Interviewer: The starting design is a 71-residue minibinder against the Mth938-like domain-containing protein of Streptomyces subrutilus.

The target is: MEVEGIAPGKDFVLYPGGGHAWDRAVHGTRHSPGIQPGDVRELLGRGIGVVVLGLGMQRRLHVAPTALELLREAGVRVHADETRAAVGIYPAVAAGPRPVGALFHSTC

The binder is: NRDERRYARLHDMALEIFELLRDDVRGAKRRAERLLRRARRFLRRSGSREARDALEMAEEALAIVEAKEAQ

Structure prediction before any mutation:
């Protein structure tokens, strides 16, 4: 799959005005239980109101309940799907009123 | 893989629970209890890693919801 701004086989963190490579090893993020609170803390610090989560092309990456609660406590709306679908909705969400962040996992 | 698909469906329930928790704590708790029952059933039918992970996920989700309810 070819997606503008995302190279195949790479993981990304996106936020208003920028982004960088997402290193899932930093918080030991496995497919299960998935995305950790630490993975989302940078985005929360940037003041996002909505996050788009690309959970892999086969949707094998999940989101830990502790990360879901952290996002809920912060009032952040969550859109989670397989990565192609998640990337597809990202421009529309970014055009909306809430500052958008994203975590995209580009492989399984 | 059937176990992966079963886990994914249960994980979708967890996503729904945390959305519901934003404004309906009692409803979120009922769904978390249902999630736990389904995860236990999954484990009884399959000793897979996915089933064990589903149980841990369900237990954690319910614990979080109960902690919020007590506030």
């Amino acid at each position: 799959m070819e997606v503008e701004g995302i190279a195949p086989g790479k993981d990304f963190v996106l936020y208003p005005g920028g982004g960088h490579a997402w290193d899932r090893a930093v918080h030991g993020t496995r497919h299960s239980p998935g995305i950790q609170p630490g993975d989302v803390r940078e985005l929360l610090g940037r003041g996002i109101g909505v996050v788009v989560l690309g959970l892999g092309m086969q949707r094998r990456l999940h989101v830990a309940p502790t990360a879901l609660e952290l996002l809920r406590e912060a009032g952040v709306r969550v859109h989670a799907d397989e990565t192609r679908a998640a990337v597809g909705i990202y421009p529309a969400v970014a055009a909306g009123p809430r500052p958008v962040g994203a975590l995209f996992h580009s492989t399984c | 893989n059937r176990d992966e698909r079963r886990y994914a469906r249960l994980h979708d329930m967890a996503l729904e629970i945390f959305e519901l928790l934003r404004d309906d704590v009692r409803g979120a708790k009922r769904r978390a209890e249902r999630l736990l029952r389904r995860a236990r059933r999954f484990l009884r039918r399959s000793g897979s890693r996915e089933a064990r992970d589903a149980l841990e996920m369900a237990e954690e989700a319910l614990a979080i919801v109960e902690a919020k309810e007590a506030q």

How does it sit?

Designer: The prediction cannot place it on the target with confidence. All structures here are computed, and the binding outcomes are calculated from their interfaces rather than measured.

Interviewer: Do the binder mutations N1S, in the opening loop, and H11Q, in helix 1, improve complementarity with the target?

Designer: No, predicted binding worsens. Both exchange one polar side chain for another, and with neither design reliably placed, contacts cannot say why. The start remains the incumbent, the best design so far and the basis for the next mutant.

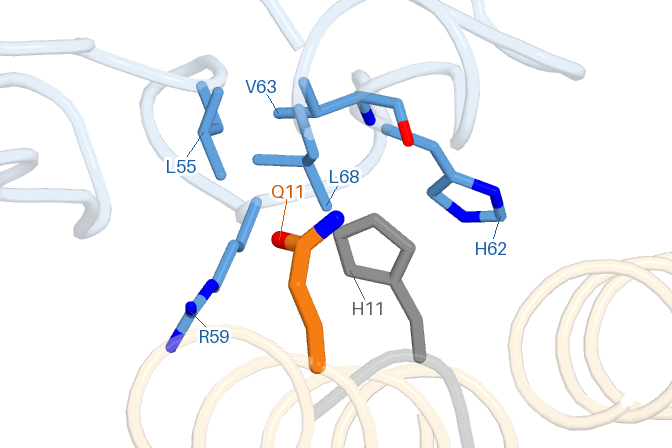
Binder H11Q with target R59, H62 and V63; close-ups show the old side chain in gray, the new in orange and target residues in blue. Here and below, any dashes link polar atoms that lie close in one sampled model; the text counts only contacts that most of the models share.

Interviewer: Is the effect of E19V, in helix 1, on affinity positive, negative or null?

Designer: Negative, as computed, so it is dropped. An acid becomes a small hydrophobic residue, and the binder's position stays uncertain.

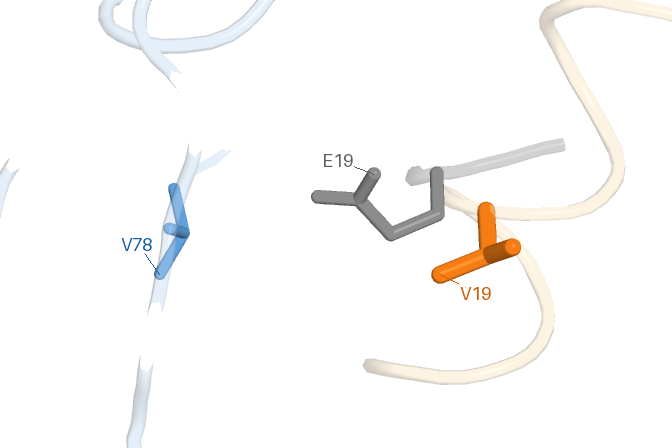
Binder E19V with target V78.

Interviewer: Label the mutant with D12E in helix 1 and A61K in helix 3 as gain, loss or neutral.

Designer: A predicted loss. Lengthening one acid and adding a long, positive side chain yields no dependable binding mode, and neither is kept.

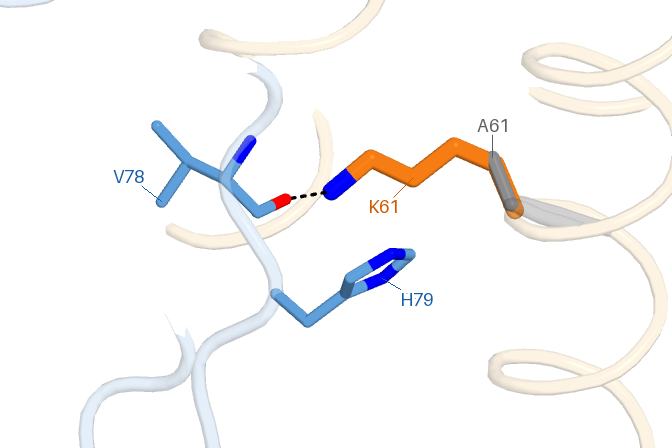
Binder A61K with target V78 and H79, the old binder laid onto the new pose.

Interviewer: In your opinion, do E19Q and, in helix 3, K68Q push affinity up or down?

Designer: Down, in the prediction. An acid and a base become neutral amides, but there is still no trustworthy interface to interpret. The incumbent stays.

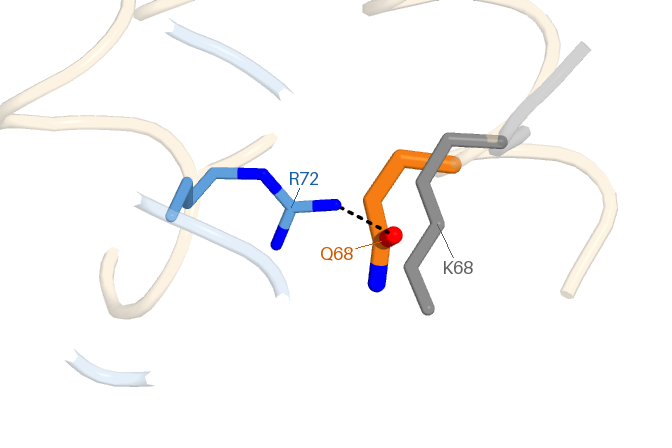
Binder K68Q with target R72.

Interviewer: Do E4Y and R22D, both in helix 1, improve the fit?

Designer: No, modelled binding worsens, and both are discarded. One puts a ring in place of an acid and the other reverses a charge, leaving the docking unresolved.

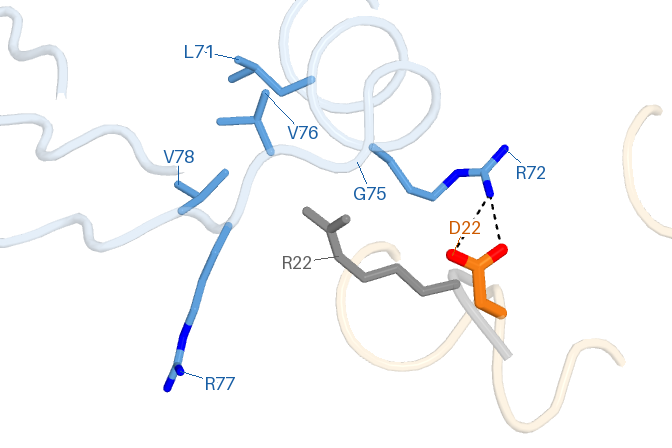
Binder R22D with target R72, G75 and V76.

Interviewer: Is the effect of A61T positive, negative or null?

Designer: Strongly positive for predicted affinity, and this mutant becomes the incumbent. The binder now settles with helices 1 and 3 against the target. Threonine adds a methyl and a hydroxyl, yet only grazes target P65, too little to explain so large a gain. Lysine here, alongside D12E, brought no such change, so perhaps modest bulk suits the site.

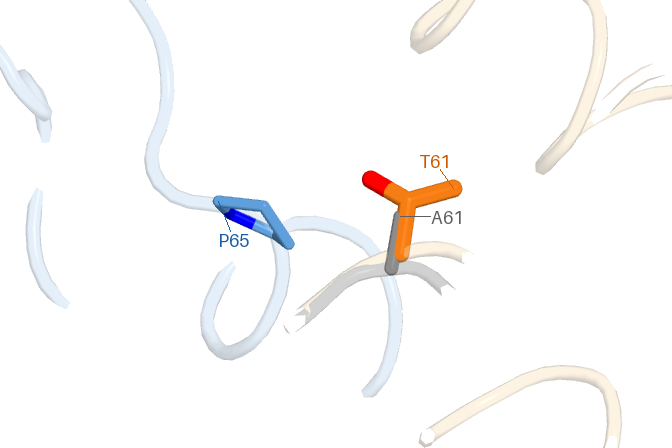
Binder A61T with target P65.

Interviewer: Label Y7R with H11Q, both in helix 1: gain, loss or neutral?

Designer: A computed gain, and both carry forward. Binder Y7 rested against target H62; arginine keeps that contact and hydrogen bonds to H62 and the backbone of target R59. Binder Q11 preserves the histidine's hydrogen bond to the backbone of target V63, though not its packing on H62 and V63. Elsewhere, binder D53 meets target H62, while binder E60 leaves target T66. Arginine's long reach and hydrogen bond donors plausibly help, but the pair shares the credit.

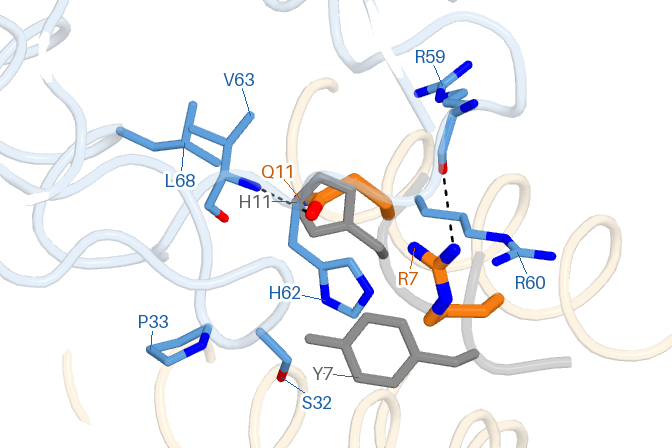
Binder Y7R and H11Q with target R59, H62 and V63.

Interviewer: Do E4R and D12T move affinity up or down?

Designer: Far down, by prediction, so the incumbent stands. Binder E4 and D12 formed salt bridges with target R60 and R59 respectively, and the mutant has no reliable placement. Removing both acids and bringing a positive charge toward that arginine-bearing loop probably spoils the charge match.

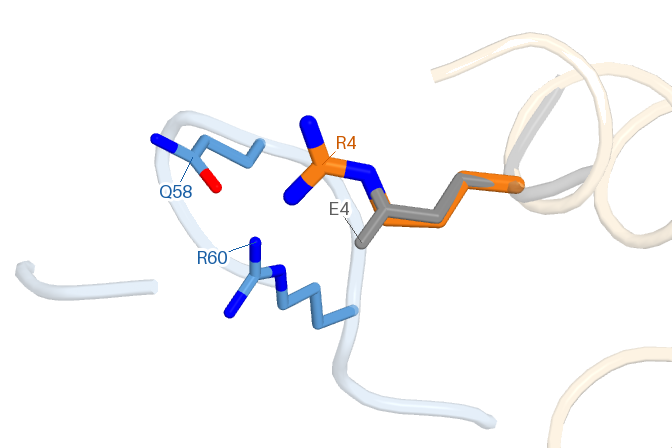
Binder E4R with target Q58 and R60, the mutant laid onto the earlier design's pose.

Interviewer: Do D12S and F18W, in helix 1, improve complementarity?

Designer: No, expected binding is much worse, and neither stays. The pose becomes uncertain. Serine cannot replace the salt bridge to target R59, and tryptophan may be too large for the spot where binder F18 lay against target P65, L68 and E69. Either could be responsible.

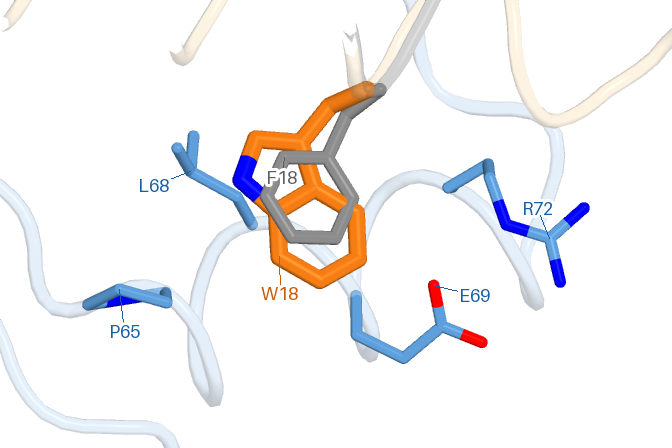
Binder F18W with target P65, L68 and E69, the mutant laid onto the earlier design's pose.

Interviewer: Is E4L with F18H positive, negative or null for affinity?

Designer: Heavily negative in the model, so both are dropped. Again the binder cannot be placed with confidence. Leucine has no charge to pair with target R60, and histidine's smaller, more polar ring may be a poor partner for the nonpolar target P65 and L68.

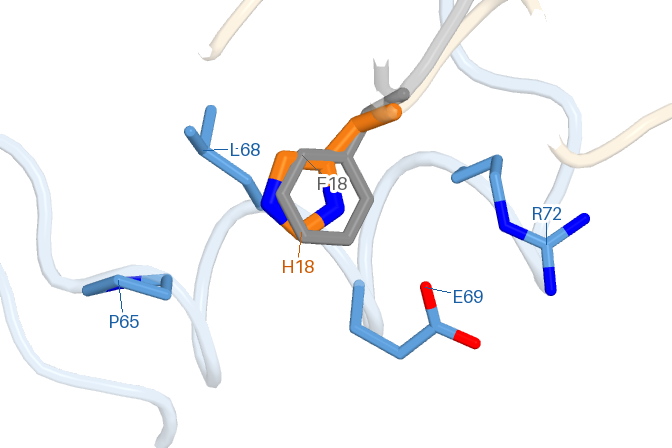
Binder F18H with target P65, L68 and E69.

Interviewer: How would you label E19A with I64V, in helix 3?

Designer: A large predicted loss; the incumbent holds. Binder E19 only brushed target R77 and V78, whereas binder I64 sat against target P65, T66 and E69. Valine is a carbon shorter and might loosen that packing enough to unsettle the pose, though E19A cannot be cleared of blame.

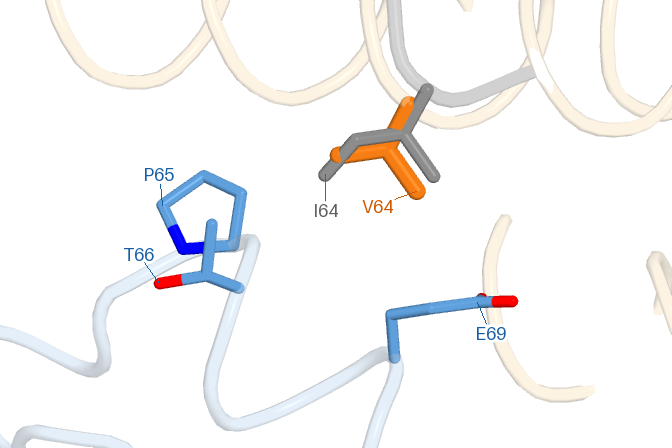
Binder I64V with target P65, T66 and E69.

Interviewer: Which way do E4Q and, in helix 3, E60S push affinity?

Designer: Up, as modelled, giving a new incumbent. Binder Q4 trades the salt bridge with target R60 for packing against it and a hydrogen bond to the backbone of target Q58, which an amide can donate. Binder S60 touches target P65 as the glutamate did, with less bulk and no charge. That salt bridge thus appears dispensable, although either mutation could supply the gain.

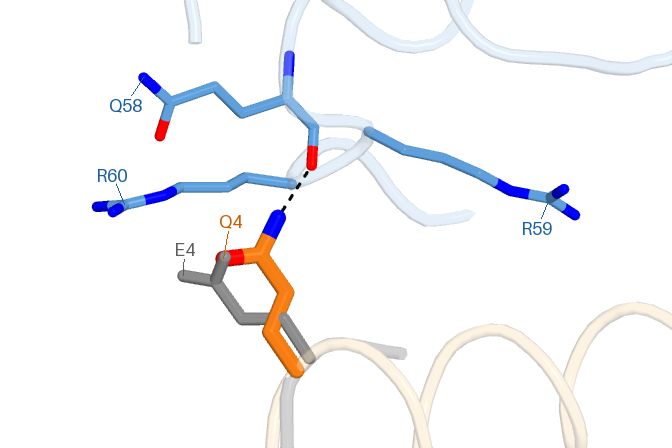
Binder E4Q with target Q58, R59 and R60.

Interviewer: Does L21E, in helix 1, together with I64V improve the fit?

Designer: No, computed binding falls sharply, and neither is retained. No convincing pose survives. Binder L21 leaned on target R72, and although glutamate could in principle pair with arginine, nothing supports that here. Both mutants containing I64V fare badly, which casts suspicion on valine without isolating it.

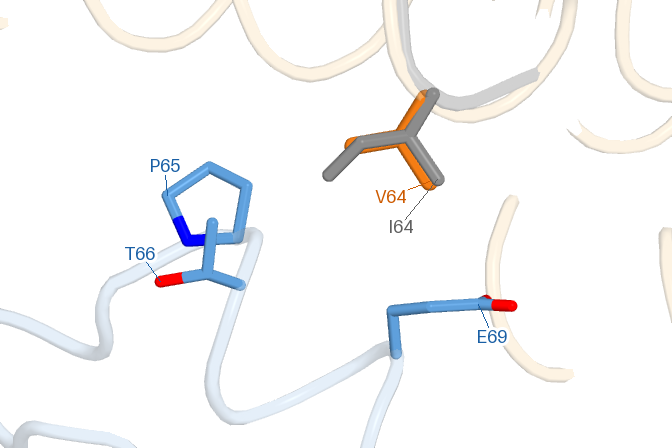
Binder I64V with target P65, T66 and E69, the mutant laid onto the earlier design's pose.

Interviewer: Is the effect of L15I with D23T, both in helix 1, positive, negative or null?

Designer: Positive in the prediction, and this becomes the incumbent. Binder L15 touched target L68; isoleucine, branching nearer the backbone, contacts target V78 too. Binder Q11 now packs against target H62 and V63, and binder R22 against target G75, while binder D53 loses its packing on target S32. Position 23 makes no lasting contact before or after. A snugger hydrophobic fit is plausible, but D23T could act indirectly.

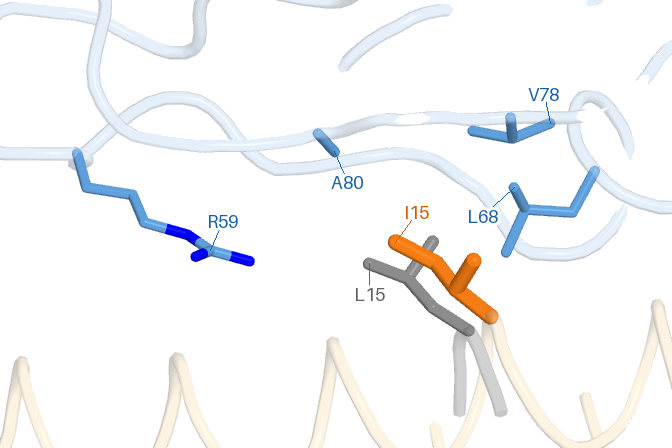
Binder L15I with target L68 and V78.

Interviewer: Gain, loss or neutral for Q4K with S60E?

Designer: A modelled loss, so neither is adopted. In this incumbent, binder Q4 only skims target Q58 and R60, and lysine skims Q58 alone. Binder position 60 meets target P65 either way. These small shifts explain little, though lysine may be unwelcome near the target's arginines.

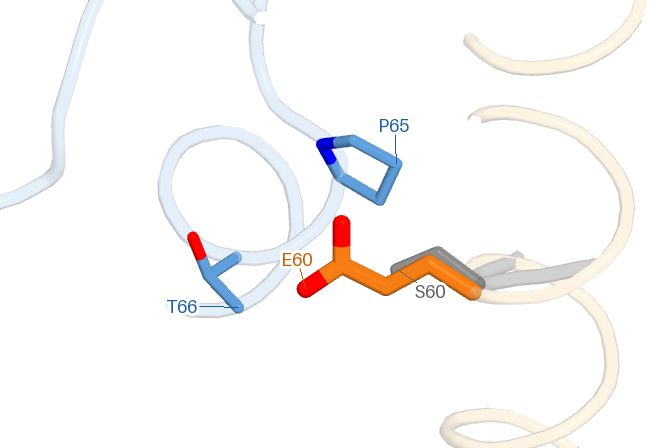
Binder S60E with target P65 and T66.

Interviewer: In your view, does D12Y send affinity up or down?

Designer: Steeply down, as predicted, so the aspartate stays. Its salt bridge with target R59 gives way to a glancing contact between tyrosine and target A80. Binder R22 also loses its packing on target G75, and binder M57 on target P65. A new hydrogen bond from binder E19 to the backbone of target V78 does not compensate. As a lone mutation, this is the clearest evidence for keeping D12.

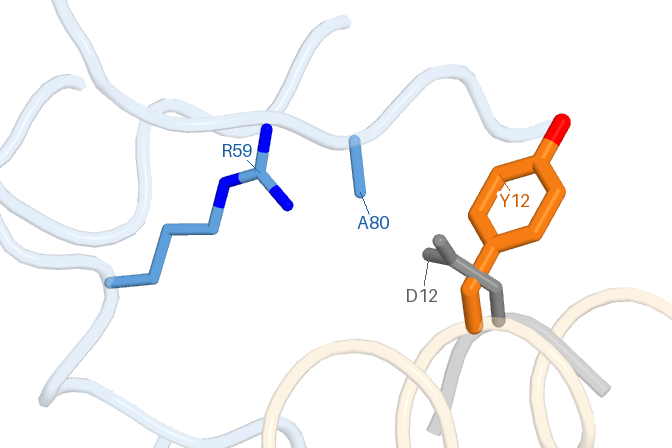
Binder D12Y with target R59 and A80.

Interviewer: Do F18V and S60E improve complementarity?

Designer: No, predicted binding is far weaker, and the incumbent remains. The binder's phenylalanine covered target P65, L68 and E69, while valine touches L68 and R72. Binder R22 loses its hydrogen bond to the backbone of target R72, and binder K68 its packing and salt bridge with target E69. Binder E60 adds contact with target T66, and binder D53 with target S32. Losing the broad ring may disturb its neighbours, but S60E appears in the Q4K loss too.

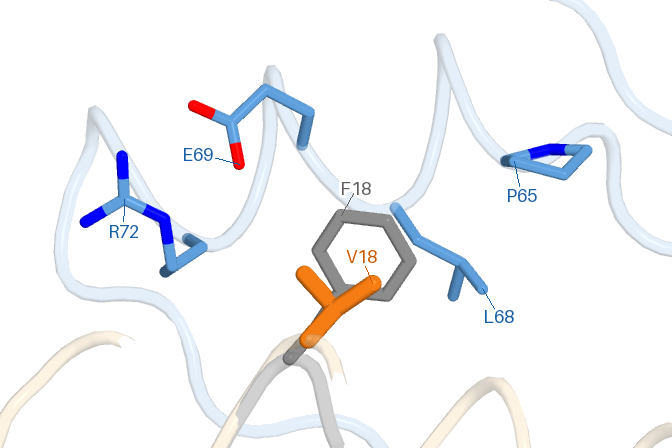
Binder F18V with target P65, L68, E69 and R72.

Interviewer: Is Q11I with R22Q positive, negative or null?

Designer: Very negative, as computed, and both are rejected. The binder's placement turns doubtful. Its Q11 hydrogen bonded to the target backbone at V63, and its R22 to the target backbone at R72 and V76. Isoleucine's side chain cannot hydrogen bond, and glutamine is shorter than arginine, so helix 1 may lose both anchors.

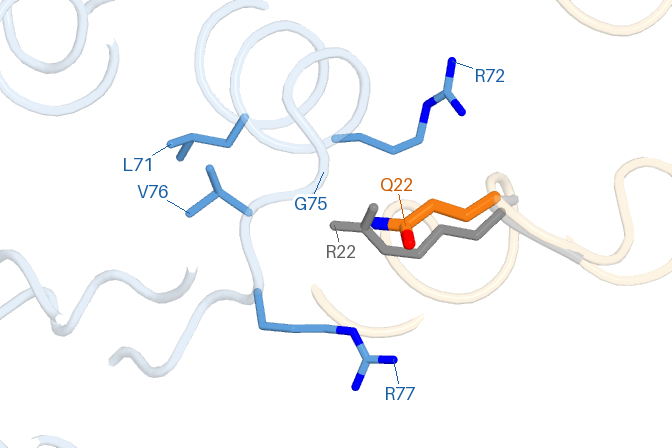
Binder R22Q with target R72, G75 and V76, the mutant laid onto the earlier design's pose.

Interviewer: Label R7E with R22Y as gain, loss or neutral.

Designer: A loss in expected binding, so the incumbent is unchanged. Binder E7 keeps the hydrogen bond and packing with target H62 but not the bond to the backbone of target R59. Binder Y22 lies against target R72 and E73 without arginine's backbone bonds, and binder Q11 lets go of target H62 and V63. The backbone of binder F18 and E19 now bonds to target R72, and binder D53 packs against target S32, apparently too little in exchange.

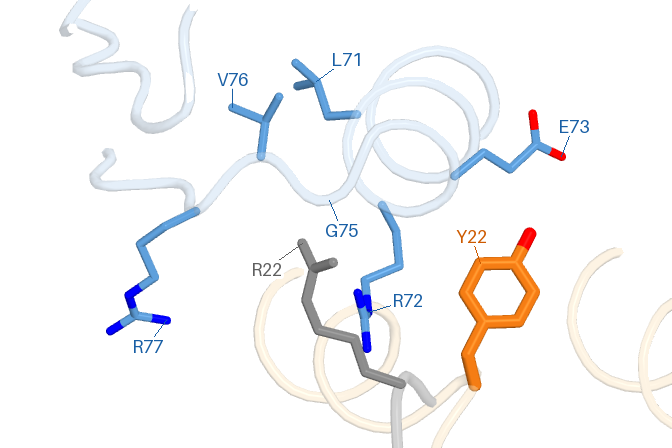
Binder R22Y with target R72, E73 and V76.

Interviewer: Which design is best overall?

Designer: The one carrying E4Q, Y7R, H11Q, L15I, D23T, E60S and A61T. It has a confidently modelled interface and is predicted to bind far better than the start.

Its sequence is: NRDQRRRARLQDMAIEIFELLRTDVRGAKRRAERLLRRARRFLRRSGSREARDALEMAESTLAIVEAKEAQ

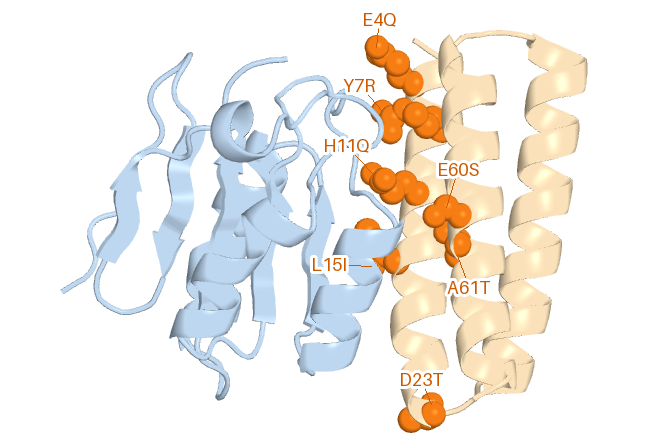
The whole final complex, with the target pale blue, the binder pale orange and side chains that differ from the start as orange spheres.

Interviewer: What does this target want from a binder?

Designer: The predictions favor a hydrophobic centre flanked by polar anchors. Binder I15, F18, M57 and I64 cover the patch around target P65, L68 and V78, with isoleucine preferred at 15 and 64 and phenylalanine at 18. On one side, they favor an aspartate at binder 12 for target R59, and hydrogen bonding side chains, binder R7 and Q11, for the target loop from R59 to V63. On the other, binder L21 rests on target R72, binder R22 reaches the target backbone, and binder K68 pairs with target E69 and E73, despite lying near the like charge of R72. They also favor threonine at binder 61, with which the pose first became confident, and neutral polar residues at 4 and 60.

The predictions discourage replacing binder D12 or R22, changing the ring at 18, shortening I64, or putting a positive charge at 4. Of those warnings, only the one for D12 rests on a single mutation; the rest are inferred from pairs.